Designing a minibinder against a Bartonella DUF883 family protein

The target is a DUF883 family protein from an unclassified Bartonella.

Target sequence: MAKENENTAEQADLEKQVADLRKDIAAIASTLSDLGSKKLNEAKDRAQTMYENARAQGDEALHEARDKLSQTQDSMCACVREKPMASLAIAAGIGFVLGQILRR

Starting binder: NNHSEKDRRLIIELIIQTTVTIEKTERLIDQLEKAGKPRYKELIKSLKKMLRKLKAMLKIFIEALQ

The two are predicted to dock like this:
Amino acid sequence: MAKENENTAEQADLEKQVADLRKDIAAIASTLSDLGSKKLNEAKDRAQTMYENARAQGDEALHEARDKLSQTQDSMCACVREKPMASLAIAAGIGFVLGQILRR
Amino acid sequence: NNHSEKDRRLIIELIIQTTVTIEKTERLIDQLEKAGKPRYKELIKSLKKMLRKLKAMLKIFIEALQ
């Protein structure tokens, strides 16, 4: 039970993380679409390309994980690592970047 | 840079959003590299390509704010 559930949980966790990244990129594209400046069209194009790239890579990762993870019985205790500090690290990163901008 | 106040606020939000996505992407890459499974090699490569584009966008947004 735990062995099968760990492989399935690892696959689901990877899918969720890739989907979260795709969602974040879509939010960037949405915010870009709210800009009225023609000067930022290059940034809009890059955001769209990155969304498409992230979505395509997430689909490939899911497909590969489904095909190959069930065959490998690597570390059964490669357990789900929560991201308990991801929110704090993200907030610290944002604060550092904004601090640099404001000081310039 | 002659941006409206709304555009300036949106650019700041873009910087925040892009920074968050960069940090999440770096964390996922690190997790995958530590796992060391050969099947993740292509995903890691694609995530690193995405990361480079996000960092380039962050520079563009920061320059647009100045």

All structures and binding outcomes here are computational estimates, and none has been measured.

1. What happens if we change binder Ile11 to Leu and Leu14 to Phe, both in the first helix? The variant ranks far lower than the starting design, our reference until something beats it. Ile11 originally rests on target Leu40, and binder Leu14 nestles among target Ile28, Thr31, Leu32 and Leu35. The variant cannot be placed reliably, so we can only suspect that this largely greasy patch is sensitive to shape.

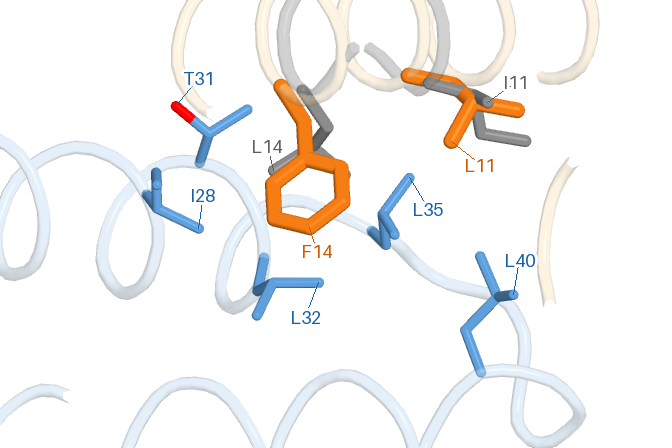
Ile11 to Leu and Leu14 to Phe, overlaid on the earlier pose near target Ile28, Leu32, Leu35 and Leu40, with old side chains gray, new ones orange and target residues blue. In every panel, a dashed line is a polar contact in that particular model; the text goes by what most predictions agree on, which may be fewer bonds.

2. How does the binder fare with Val20 to Met in the first helix and Leu43 to Ala in the second? It ranks lower. Val20 lies against target Ile90 and Ile94, and Leu43 against target Leu14 and Ala61, whereas neither replacement keeps a stable contact. Alanine is probably too short to reach, though either change could be responsible.

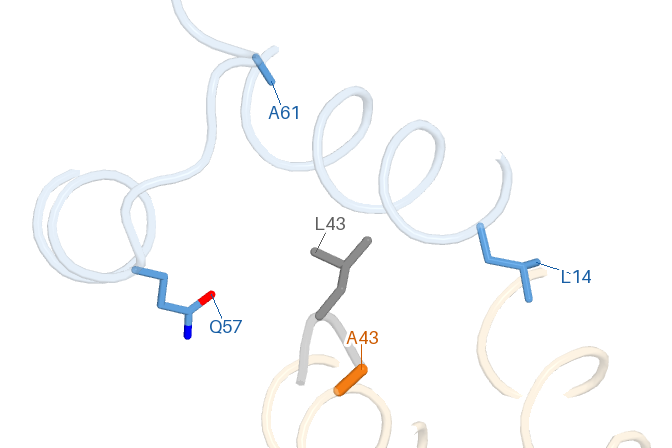
Leu43 to Ala, with target Leu14, Gln57 and Ala61.

3. What about Leu43 to Asn, with Gln66 to Ile at the binder's tail? The pair is predicted to impair binding. Position 66 has no lasting contact either way, while Asn43 gives up the leucine's hold on target Leu14 and Ala61. A polar amide is plausibly a poor partner for these nonpolar side chains.

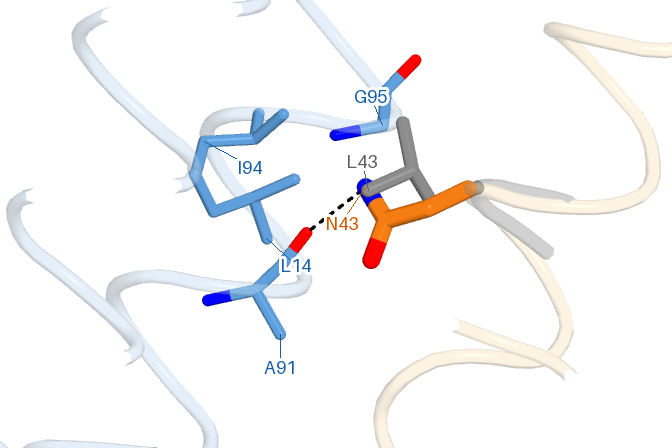
Leu43 to Asn, with the old binder overlaid on the new pose and target Leu14, Ala91 and Ile94 drawn.

4. Does it matter if the first helix takes Thr19 to Ser and Arg27 to Glu? This design ranks below the reference. Neither residue at 19 engages the target, and the charge reversal at 27 removes only a glancing touch on target Ala86. The contacts do not explain the drop.

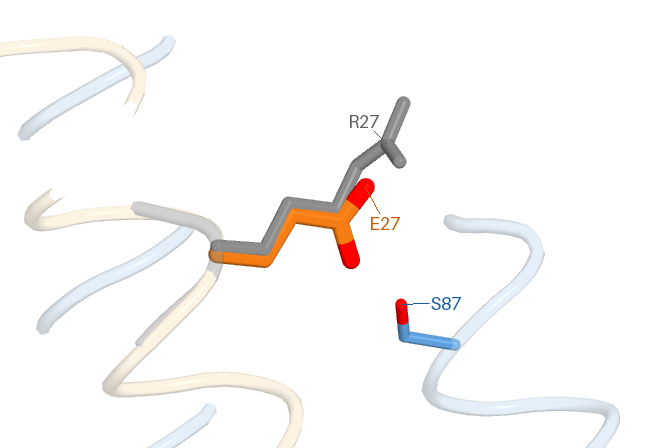
Arg27 to Glu, with the old binder overlaid on the new pose and target Ser87 drawn.

5. What follows from binder Gln17 to Asp and Val20 to Leu, a helical turn apart? Predicted binding is greatly impaired. In the reference, Gln17 leans on target Ile28 and hydrogen-bonds to target Thr31, while Val20 meets target Ile90 and Ile94. No trustworthy pose emerges for the variant. The shorter, charged aspartate may be unable to do both of glutamine's jobs, but Leu20 could share the blame.

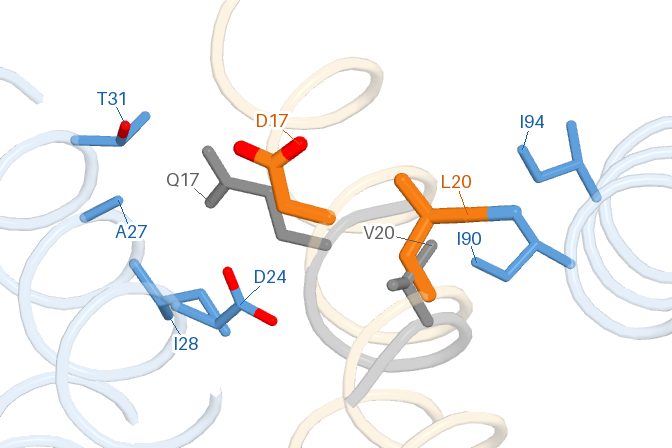
Gln17 to Asp and Val20 to Leu, with target Ile28, Thr31, Ile90 and Ile94.

6. Suppose the second helix takes Ser46 to Ala and Lys53 to Asn: what then? The changes are predicted to improve binding, and this becomes the reference. Ser46 only grazes target Gln57, but Ala46 settles against target Glu60 and Ala61. Binder Asn53 keeps the lysine's contact with target Met50, adds target Ala54 and hydrogen-bonds to the target's own Asn53. Binder Leu43 and Ile60 also gain contacts, suggesting that the helix sits more snugly.

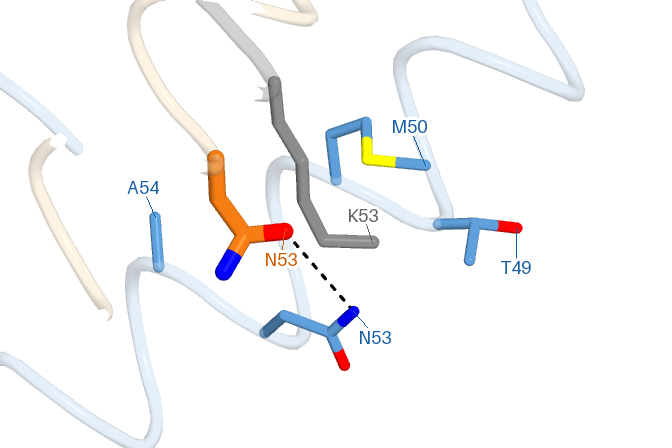
Lys53 to Asn, with target Met50, Asn53 and Ala54.

7. How do Glu42 to Asp, Leu54 to Ala and Met57 to Lys play out in the same helix? The variant ranks far lower, and its placement is uncertain. In the reference, Glu42 sits near the like-charged target Glu64, Leu54 brushes target Ile25, Ile28 and Ala54, and Met57 lies against target Ala47, Met50 and Tyr51. Putting a charge into that last, hydrophobic site is a likely cost, although it is not tested alone.

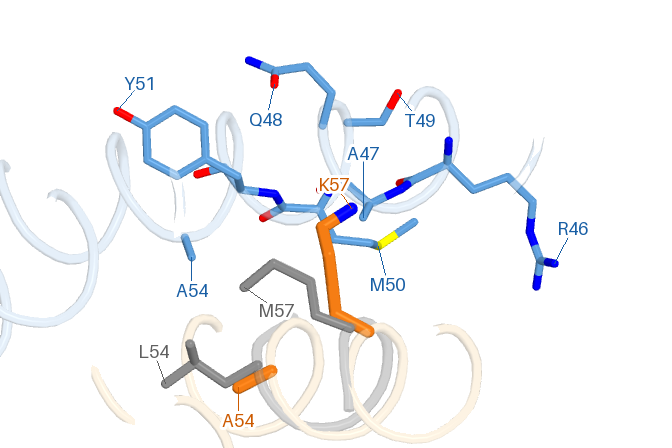
Met57 to Lys and Leu54 to Ala, overlaid on the earlier pose near target Ala47, Met50, Tyr51 and Ala54.

8. What if binder Leu14 to Phe is paired with His3 to Ala, in the opening loop? Again the ranking is far lower. Position 3 stays clear of the target. Phe14 retains target Ile28 and Leu32 but loses target Thr31 and Leu35, and binder Asp7 leaves target Leu40. Both Phe14 variants fare badly, which suggests that a rigid ring fits here less well than leucine.

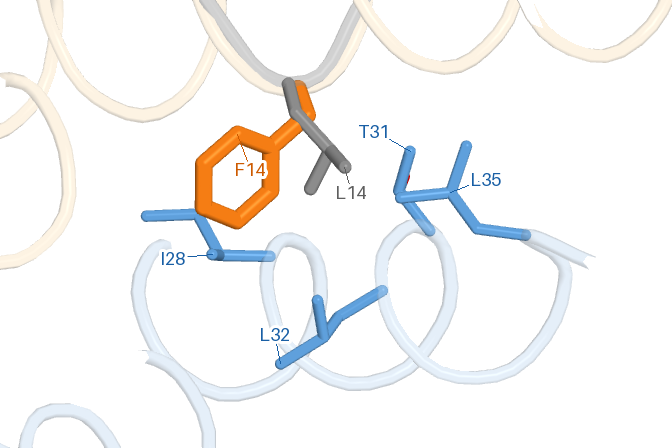
Leu14 to Phe, with target Ile28, Thr31, Leu32 and Leu35.

9. Where do Leu43 to Met and Ala46 to Tyr leave the binder? It ranks about level with the reference, which stays. Met43 keeps target Ala61 and trades target Leu14 and Glu64 for Val18 and Leu62. Tyr46 lies along target Ala54, Gln57 and Gly58. New polar links form elsewhere, but binder Asp7 loses its hydrogen bonds to the backbone of target Gly36 and Ser37, so gains and losses may cancel.

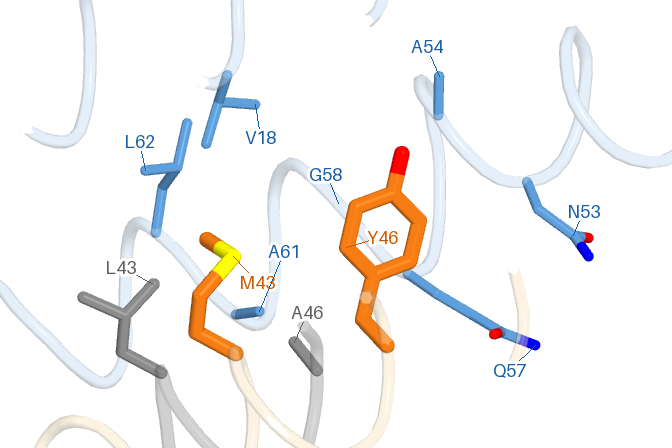
Leu43 to Met and Ala46 to Tyr, with target Val18, Gln57, Ala61 and Leu62.

10. And Lys24 to Asn in the first helix, together with Ala46 to Thr? These are predicted to impair binding severely. Lys24 forms a salt bridge with target Asp24 and lays its chain on target Leu21, whereas the short, neutral asparagine hardly reaches either. Thr46 merely skims target Gln57, the binder shifts, and its Asp7 loses those backbone bonds. The missing salt bridge is a plausible cause, though Thr46 may contribute.

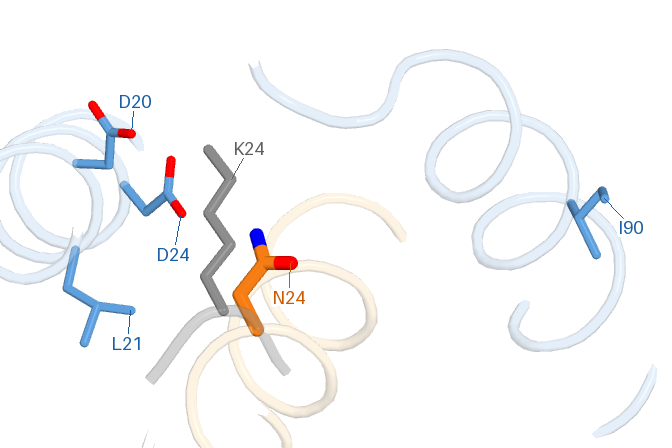
Lys24 to Asn, with target Asp20, Leu21 and Asp24.

11. What comes of His3 to Ile in the opening loop and Lys41 to Arg in the second helix? The design ranks higher and becomes the reference. Ile3 reaches target Leu40, which neither histidine nor alanine does, while position 41 remains off the interface. The added hydrophobic contact is the likelier explanation.

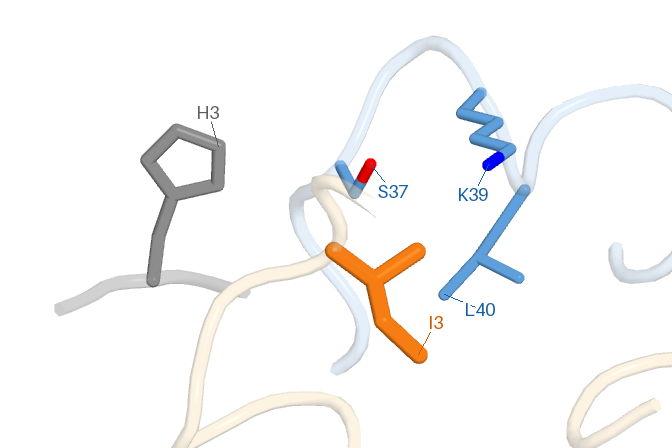
His3 to Ile, with the old binder overlaid on the new pose and target Ser37, Lys39 and Leu40 drawn.

12. How does the binder respond to Glu13 to Phe and Asn53 to Asp, one in each helix? Predicted binding is impaired. Phe13 touches target Thr31 just as glutamate does. Asp53 gains a salt bridge to target Arg46 but forfeits the hydrogen bonds to target Asn53 and Gln57. The pose moves, and binder Ile3 leaves target Leu40. Unlike an amide, a carboxylate cannot donate hydrogen bonds, which may matter here.

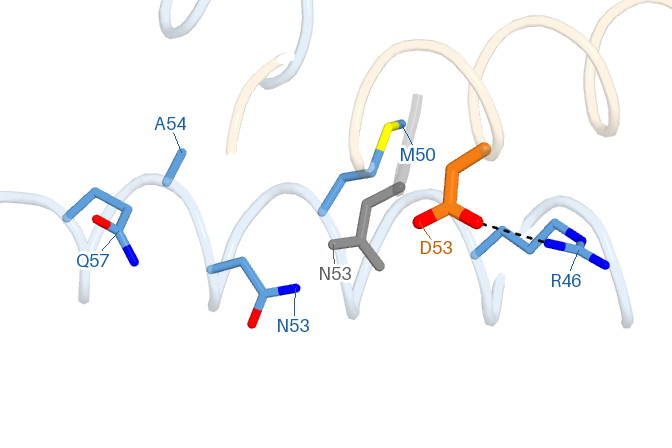
Asn53 to Asp, with target Arg46, Met50, Asn53 and Gln57.

13. What do Leu43 to Trp and Leu65 to Met do in the second helix? They rank far lower. Trp43 keeps target Leu14 and Ala61 and exchanges Glu64 for Val18, while Met65 loses the leucine's contact with target Ile101. The binder shifts, pulling its Ile3 and Asp7 off target Leu40. The bulky ring may make its contacts at the expense of the overall fit.

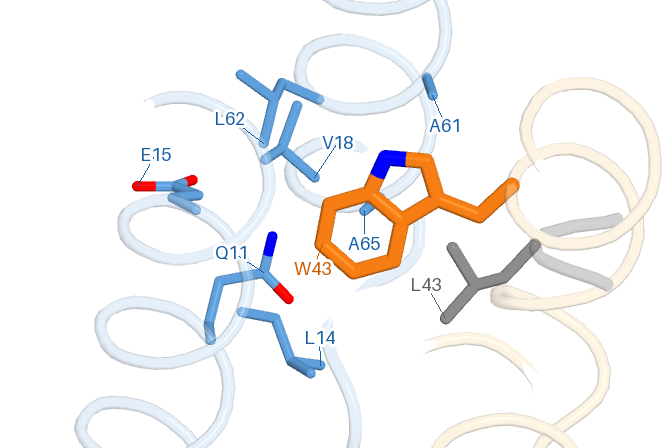
Leu43 to Trp, with target Leu14, Val18 and Ala61.

14. What is the effect of Asn1 to Ser at the tip, Lys34 to Ala in the first helix and Glu42 to Gly in the second? The trio is predicted to improve binding and becomes the reference. Ser1 picks up a faint touch on target Lys39, and position 34 has no steady partner before or after. Gly42 scarcely meets target Glu64, against which Glu42 presses. Relief of repulsion between two acids is a reasonable inference, but no variant isolates it.

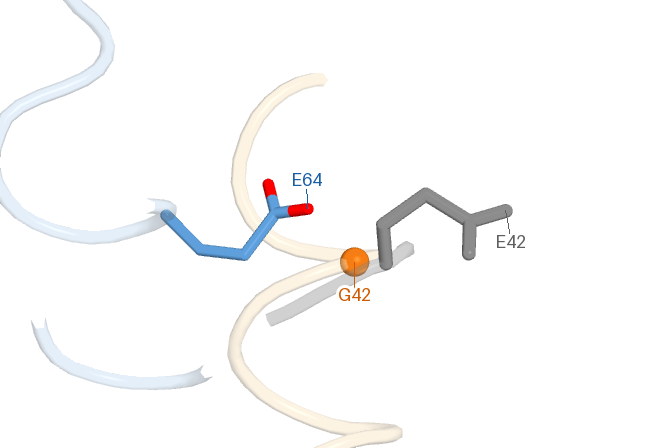
Glu42 to Gly, with target Glu64.

15. What if the binder takes Lys24 to Leu and Ala46 to Ile? It falls far down the ranking, with no dependable pose. In the reference, Lys24 pairs with target Asp20 and Asp24, which leucine cannot do, and Ala46 tucks against target Glu60 and Ala61. As in round 10, losing the charge and gaining a branch near the backbone at 46 are both suspects.

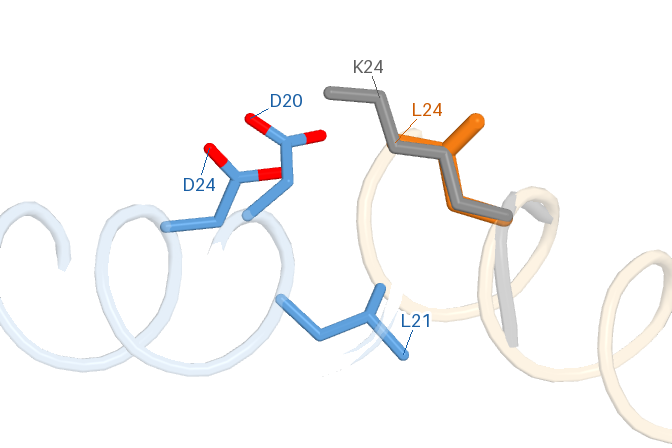
Lys24 to Leu, overlaid on the earlier pose near target Asp20, Leu21 and Asp24.

16. How about Lys6 to Arg and Glu13 to Gln in the first helix, with Pro38 to Glu in the second? Predicted binding is essentially unchanged, and the reference stands. Arg6 adds a hydrogen bond to the backbone of target Asp34, Gln13 preserves the contact with target Thr31, and position 38 stays unengaged. Binder Tyr40 loses its hydrogen bond to target Glu10, perhaps offsetting the gain.

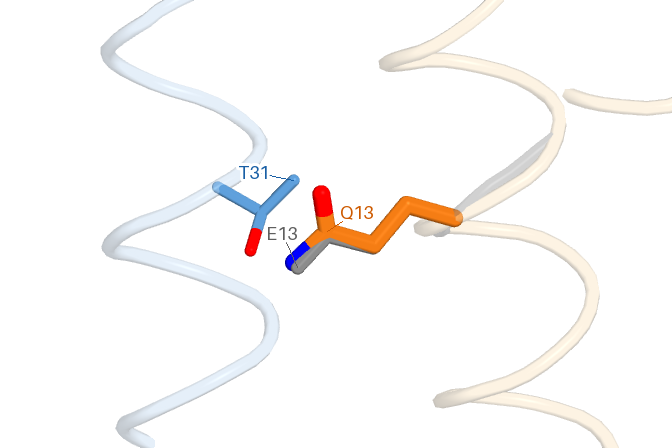
Glu13 to Gln, with the old binder overlaid on the new pose and target Thr31 drawn.

17. What happens with Leu43 to Ile and Leu47 to Tyr, a turn apart in the second helix? They are predicted to impair binding greatly. Both leucines rest on target Ala61, but Ile43 loses steady contact altogether and Tyr47 meets target Leu21 instead. Binder Ile3 and Asp7 also leave target Leu40. Since isoleucine is as greasy as leucine, shape seems to matter along this stretch.

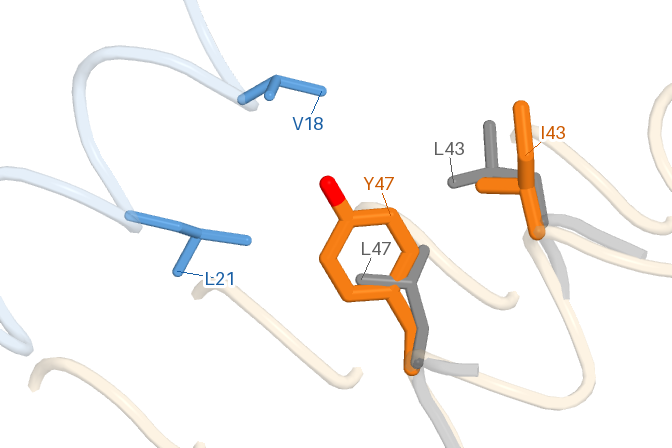
Leu43 to Ile and Leu47 to Tyr, with the old binder overlaid on the new pose and target Val18 and Leu21 drawn.

18. How does the first helix take Gln17 to Lys, Lys24 to Phe and Leu28 to Phe? The result ranks far below the reference. Lys17 loses the hydrogen bond to target Thr31 and only brushes target Ile28. Phe24 keeps target Leu21 but cannot form the salt bridges, while Phe28 holds target Gln17 and adds target Leu14 and Val80. The extra aromatic contact apparently cannot repay the lost polar pairings.

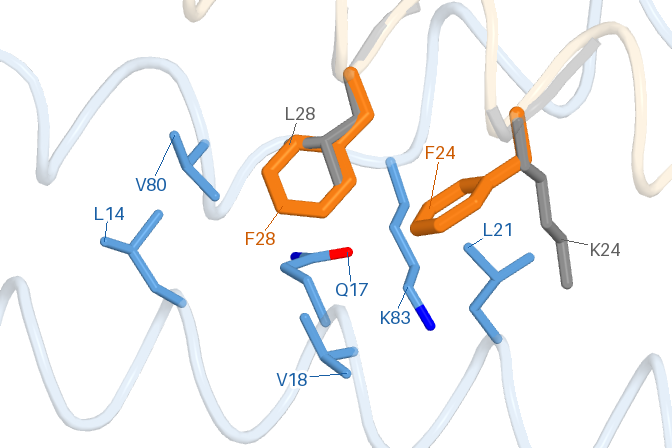
Leu28 to Phe and Lys24 to Phe, with the old binder overlaid on the new pose and target Leu14, Gln17, Leu21 and Val80 drawn.

The best design is the one from round 14, which carries Ser1, Ile3, Ala34, Arg41, Gly42, Ala46 and Asn53. It ranks far higher than the start, and its interface is predicted with confidence.

Final binder: SNISEKDRRLIIELIIQTTVTIEKTERLIDQLEAAGKPRYRGLIKALKKMLRNLKAMLKIFIEALQ

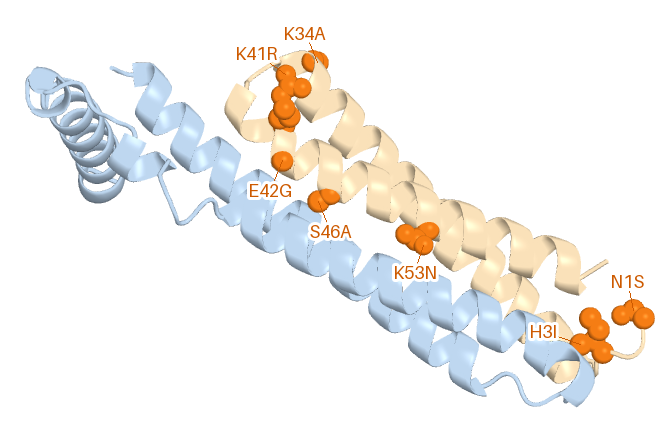
The whole final complex, with the target pale blue, the binder pale orange and side chains that differ from the start as orange spheres.

So what does this target want? Because changes always come in groups, preferences at single positions are inferences. At the binder's front end, the predictions favor aliphatic side chains: Ile3 and Ile11 on target Leu40, and Leu14 among target Ile28, Leu32 and Leu35. They also favor keeping polar anchors, with binder Asp7 on the backbone of target Gly36 and Ser37, binder Gln17 on target Thr31, and binder Lys24 between target Asp20 and Asp24.

Along the binder's second helix, they favor leucine at 43 and 47 and alanine at 46, all facing target Ala61, although Met43 with Tyr46 does about as well. They favor a neutral amide at 53 for target Asn53 and Gln57, and methionine at 57 for target Ala47, Met50 and Tyr51. The predictions argue against phenylalanine at binder position 14, a charge at 17 or 57, losing the positive charge at 24, and threonine or isoleucine at 46. They also disfavor tiny, polar, beta-branched or very bulky residues at 43 and, more tentatively, an acid at 42 beside target Glu64.